# A nanobody against a Spiroplasma YlxR domain protein

The target is a YlxR domain-containing protein from Spiroplasma.

Target sequence: MVNKQIILRKDVASNKMYPKQEMIRIVKNNEGQIFIDLSKKANGRGAYLKPDPQAVEKIKKTRALERCLKVKITPEIYDLILKEINDNWD

Starting nanobody, numbered sequentially along the chain: QVQLVESGGGLVQAGGSLRLSCAASERISDTYPMGWFRQAPGKEREFVAAISRSGRYTDYADSVKGRFTISRDNNKNTISLQMNSLKPEDTAVYYCAATTTLYGRYLERGVDHWGQGTQVTVSS

All structures and outcomes here are computed, and no experiment supports any statement about binding.

## CDR3 and the target's strand

The first mutant is L102T+Y103H. The nanobody's L102 makes a backbone-to-backbone hydrogen bond with the target's I36 and nestles among I36, L38 and L80, while its Y103 lies against the target's Q33 and F35. The result is a large predicted loss, and the starting design remains the incumbent. The mutant cannot be placed on the target with any confidence. Both swaps shrink a side chain and make it more polar, which probably suits this greasy surface poorly, but their effects cannot be separated.

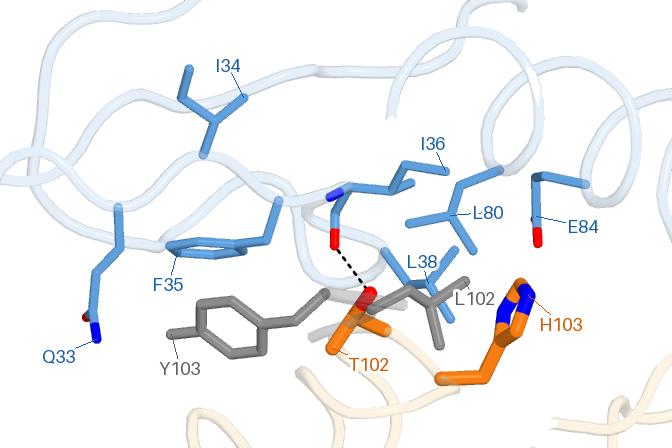
L102T+Y103H near the target's Q33, F35, I36, L38 and L80, with old side chains in gray, new ones in orange and target residues in blue. Throughout, dashed lines are the polar contacts of just the one model drawn; the text follows the consensus of the predictions, so the two can differ.

G104V adds a side chain to a CDR3 glycine that only grazes the target's L80. The swap is predicted to boost binding, and this mutant becomes the incumbent. The valine reaches E76, I77 and L80 on a target helix, and the nanobody's R109 picks up a contact with Q33. A small branched hydrocarbon seems to fill space that glycine leaves empty.

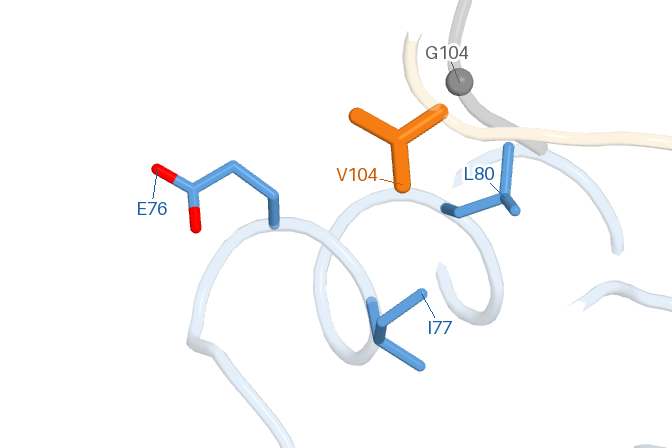
G104V beside the target's E76, I77 and L80.

In T101R+L107G, also in CDR3, the threonine being replaced rests on the target's F35, and the leucine has no lasting contact with the target. The pair is computed to be favorable, so both swaps are carried forward. R101 still rests on F35, G107 stays clear of the target, and the nanobody's R56 loses its packing against N86. Arginine can lie along an aromatic ring, but the contacts do not explain the gain, and neither swap can take the credit alone.

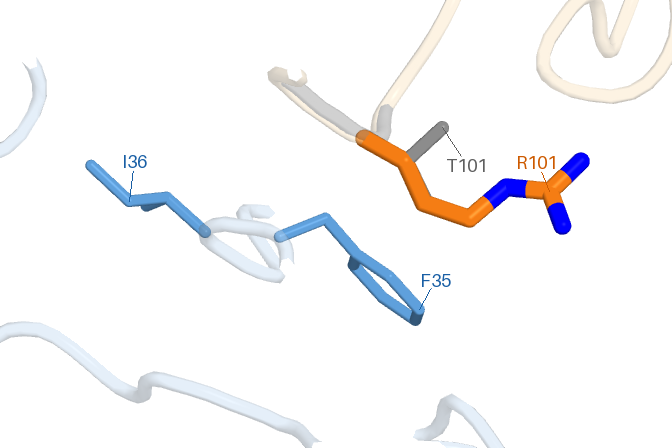
T101R with the target's F35 and I36.

## CDR2 and the stretch around L38

G55N+Y57Q alters a CDR2 glycine with no regular partner on the target and a tyrosine that lies across the target's K83, N86 and D87. This mutant is inferior by the score and is dropped. N55 finds no partner, and Q57 touches only D87. The nanobody's S52 and S54 lose their hydrogen bonds to D87, although S54 gains one to its backbone, and R56 lets go of the N86 backbone. Losing either the broad ring or the glycine's flexibility could have unsettled the loop.

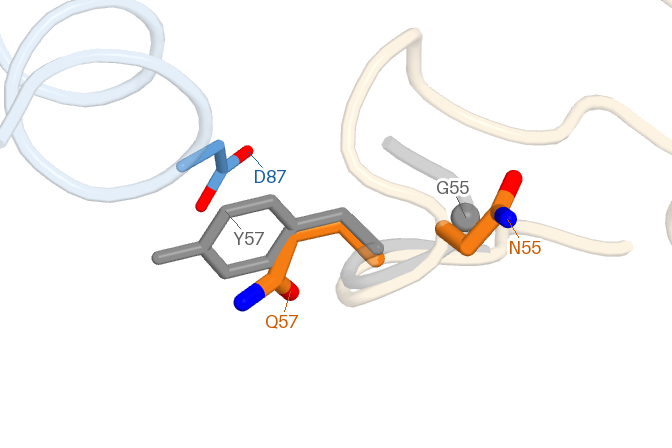
Y57Q and G55N near the target's D87, with the old binder laid onto the new pose.

T100V exchanges a hydroxyl for a methyl group at a CDR3 residue that touches the target's S39 and shares a backbone hydrogen bond with L38. It is predicted to diminish binding, and the threonine stays. Valine preserves both contacts, but a salt bridge in the incumbent, between the nanobody's R109 and the target's E31, disappears. The position may prefer some polarity beside S39, though the local contacts offer no clear cause.

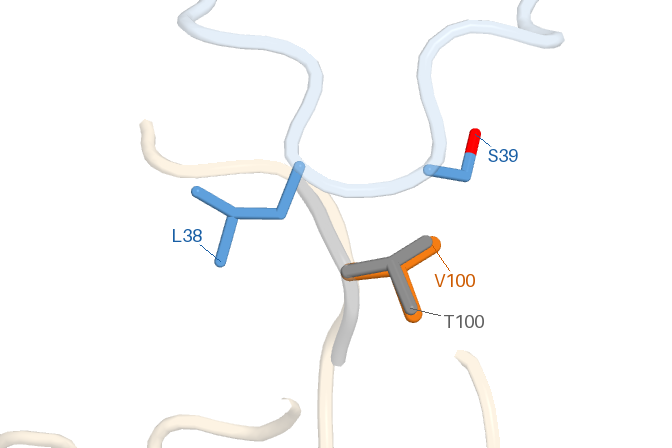
T100V next to the target's L38 and S39.

R53H+S54N changes two neighbors in CDR2. R53 leans on the target's L38 and N88, hydrogen-bonds to N88 and forms a salt bridge with E84, while S54 hydrogen-bonds to D87. The combination is computed to be strongly unfavorable and is set aside. H53 keeps only the N88 contacts, and N54 bonds to the backbone of D87. The nanobody's Y32 now touches L38, but S52 and R56 lose their hydrogen bonds and Y57 comes away from N86. Histidine lacks arginine's reach and dependable charge, a plausible cause, although the swap at 54 may contribute too.

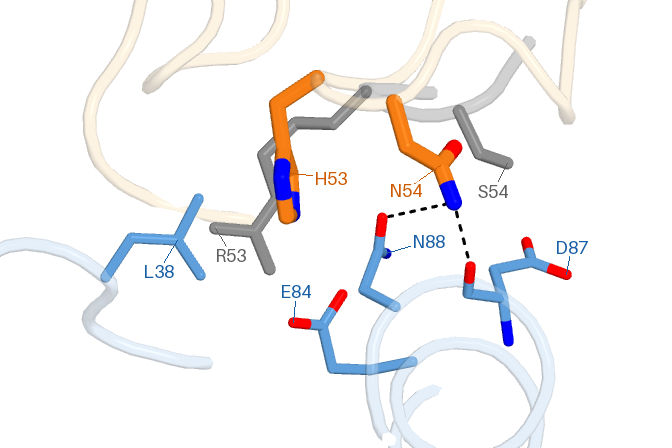
R53H+S54N with the target's L38, E84, D87 and N88.

## CDR1

I28L replaces a nanobody isoleucine that makes no persistent contact with the target. By the score, the mutant is about level with the incumbent, which keeps its place. The leucine also stays away from the target, so little change is expected from trading one isomer for the other.

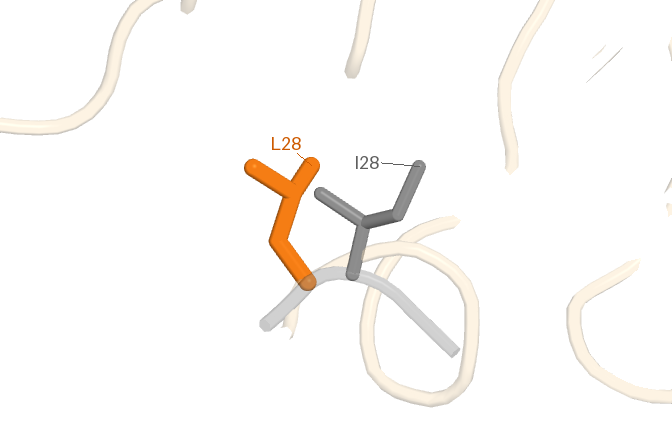
I28L, with no target residue near enough to be drawn.

P33A removes a proline ring that sits against the target's L38. Here there is a predicted gain, and the mutant takes over as incumbent. The alanine has no consistent contact with the target, so the contacts alone cannot account for this. Perhaps it relaxes the backbone or leaves the neighboring loops more room around L38.

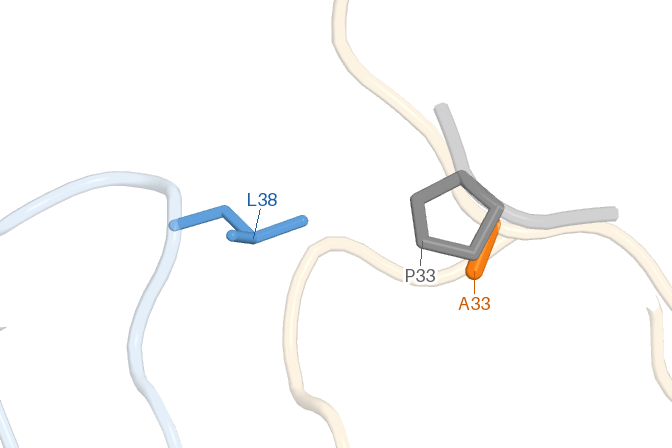
P33A near the target's L38.

## The patches at S39 and N86

T100H returns to the CDR3 threonine that touches the target's S39 and pairs with the backbone of L38. Predicted binding is essentially unchanged, and the swap is not adopted. Histidine makes the same contacts despite its different shape. Taken with T100V, this suggests that polarity matters more here than size, while the backbone bond survives with all three side chains.

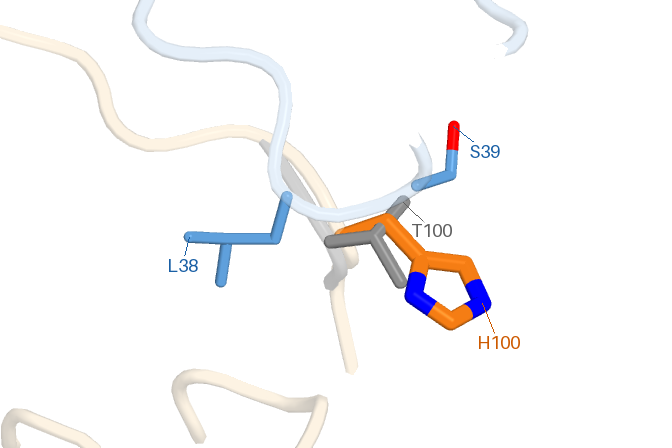
T100H next to the target's L38 and S39.

Y57W enlarges the CDR2 ring that covers the target's K83, N86 and D87 and, in the incumbent, also hydrogen-bonds to N86. The swap is computed to be unfavorable, so tyrosine is retained. Tryptophan covers the same residues without that hydrogen bond. Tyrosine probably suits this polar helix surface because it offers both a flat face and a well-placed hydroxyl, a combination that glutamine also lacks.

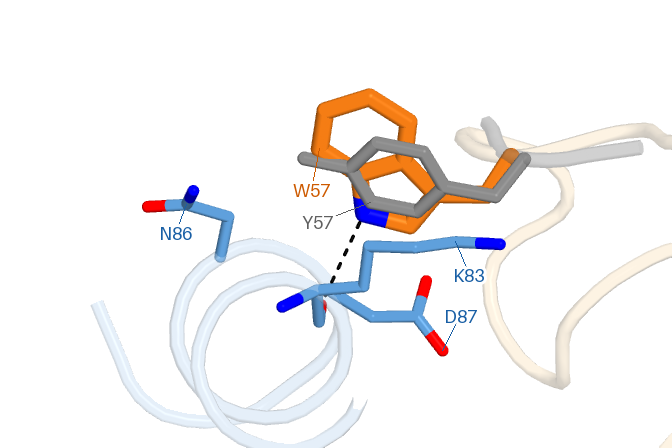
Y57W against the target's K83, N86 and D87.

## Side chains facing F35, L80 and E84

R101P puts proline in place of the CDR3 arginine lying on the target's F35. It is predicted to diminish binding sharply and is discarded. No reliable bound arrangement emerges. Position 101 sits between the two residues that pair their backbones with the target, and proline's restricted geometry likely disrupts that extended stretch.

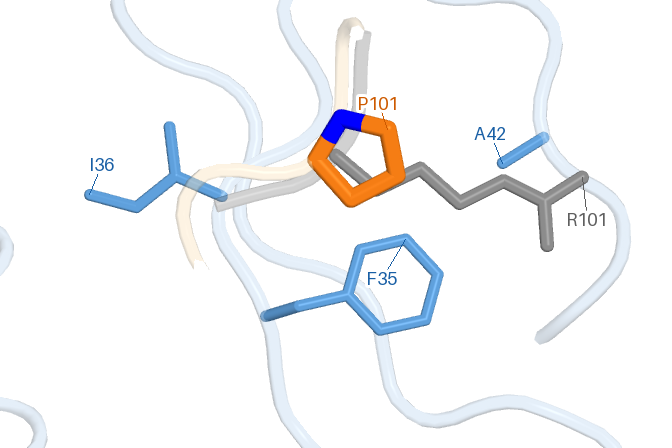
R101P with the target's F35, I36 and A42.

V104F brings an aromatic ring to the spot where the nanobody's valine meets the target's E76, I77 and L80. The mutant is inferior by the score, leaving valine in place. Phenylalanine touches only E76, and the nanobody's L102 loses its contact with L80. The ring appears too large for the space valine fills and may push the loop away from the helix.

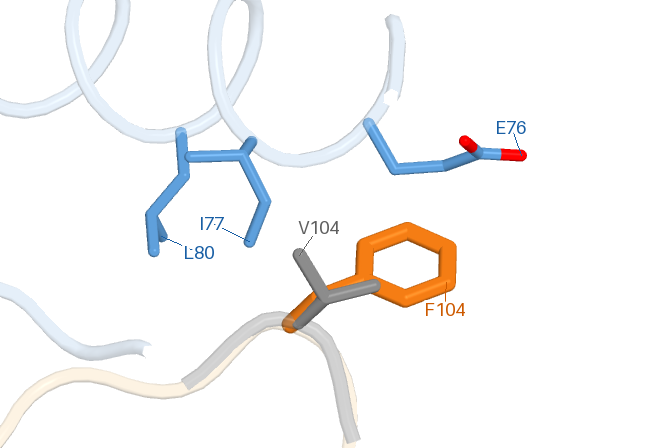
V104F beside the target's E76, I77 and L80.

R53W acts on the CDR2 arginine alone, which in the incumbent touches the target's L38 and N88, pairs with E84 and bonds through its backbone to D87. A large predicted loss follows, and the arginine stays. The mutant has no dependable placement on the target. Tryptophan is rigid, bulky and unable to form the salt bridge. In line with R53H+S54N, the site seems to need a long, flexible, positive side chain.

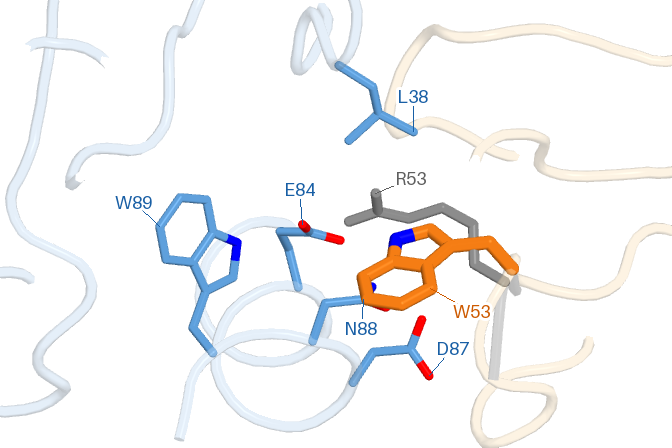
R53W laid onto the earlier design's pose, with the target's L38, E84, D87, N88 and W89.

L102K introduces a charge at the CDR3 leucine that bonds to the backbone of the target's I36 and now touches I36, L38, L80 and E84. This is computed to be highly unfavorable, and the mutant is dropped. The prediction settles on no trustworthy complex. Although the acidic E84 is close, the pocket is mostly hydrocarbon, and burying a charged amine there probably costs more than a salt bridge could repay.

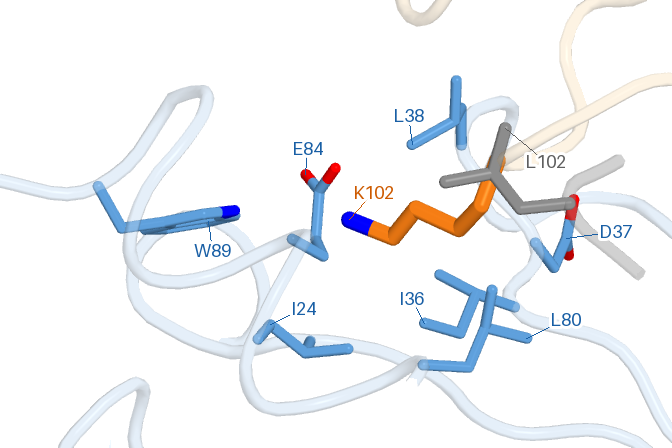
L102K laid onto the earlier design's pose, with target residues including I36, L38, L80 and E84.

R101F sets a phenylalanine where the nanobody's arginine meets the target's F35. By the score it is far inferior, and the incumbent stands. The new ring touches F35 and also A42, but the nanobody's L102 parts from L80. Threonine and arginine are both accommodated here, so a broad, rigid ring may shift the loop enough to unseat the neighboring leucine.

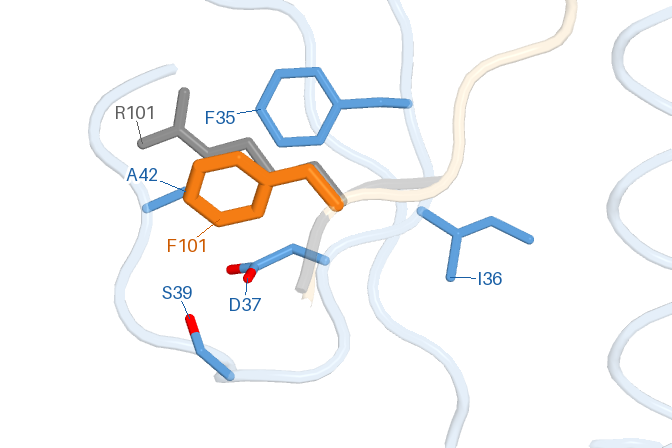
R101F with the target's F35, I36, D37, S39 and A42.

V104M offers a longer, flexible side chain at the CDR3 valine that contacts the target's E76, I77 and L80. The predicted loss is large, so the swap is not kept. Methionine reaches E76 and I77 but misses L80, and L102 again loses L80 too. As with phenylalanine, the likely problem is excess size, though the contacts do not show why methionine fares so poorly.

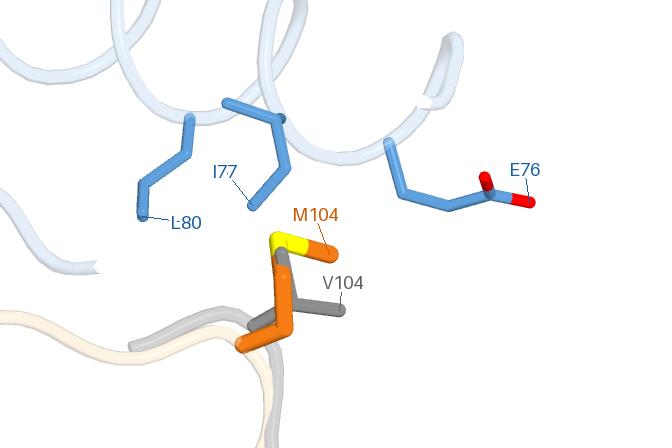
V104M beside the target's E76, I77 and L80.

L102F keeps the hydrophobic character of the nanobody leucine that sits among the target's I36, L38, L80 and E84 and shares a backbone bond with I36. It is predicted to diminish binding greatly, and leucine remains. Phenylalanine preserves all those contacts and adds K83, so the contacts give no direct explanation. The ring may overfill the pocket. Together with the lysine and threonine mutants, this suggests that both shape and hydrophobicity matter here.

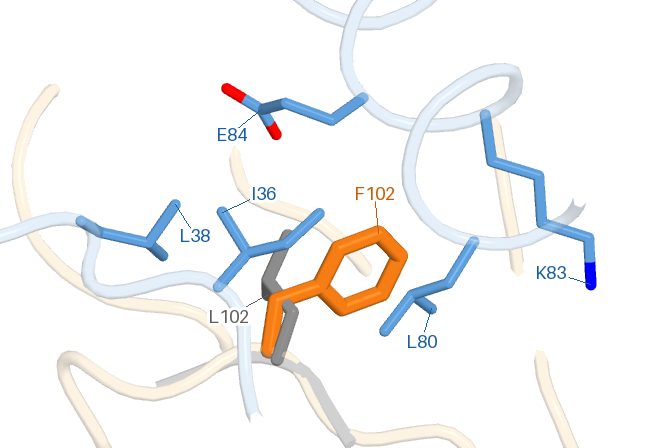
L102F among the target's I36, L38, L80, K83 and E84.

## What the target wants

The best design carries P33A+T101R+V104 in a CDR3 that also has G107; relative to the start, its swaps are P33A+T101R+G104V+L107G. It is far superior to the starting nanobody by the score, and its interface is predicted with confidence.

Final sequence: QVQLVESGGGLVQAGGSLRLSCAASERISDTYAMGWFRQAPGKEREFVAAISRSGRYTDYADSVKGRFTISRDNNKNTISLQMNSLKPEDTAVYYCAATTRLYVRYGERGVDHWGQGTQVTVSS

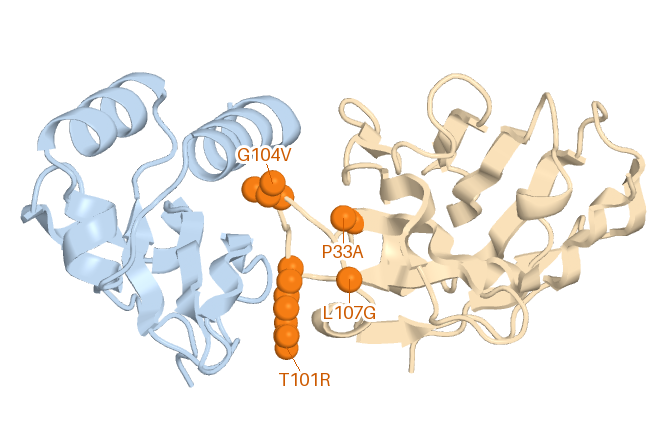
The whole final complex, with the target in pale blue, the nanobody in pale orange and side chains that differ from the start as orange spheres.

The predictions favor an extended CDR3 whose backbone, at 100 and 102, pairs with the target's L38 and I36. Position 100 does best with a polar side chain, and leucine is preferred at 102 in the pocket formed by I36, L38 and L80. The nanobody's R101 and Y103 lie against the target's F35, and a compact valine at 104 fits against E76, I77 and L80. Its R109 adds a salt bridge to the target's E31.

In CDR2, they favor arginine at 53 to reach the target's E84, serines at 52 and 54 to hydrogen-bond with D87, and tyrosine at 57 across K83, N86 and D87, with R56 bonding to the N86 backbone. In CDR1, alanine is preferred to proline at 33.

The predictions argue against proline or phenylalanine at 101, a charge or an aromatic ring at 102, side chains as large as methionine or phenylalanine at 104, valine at 100, and tryptophan at 53 or 57. In particular, they favor keeping the nanobody's L102 seated against the target's L80, a contact that extra bulk at 101 or 104 repeatedly breaks.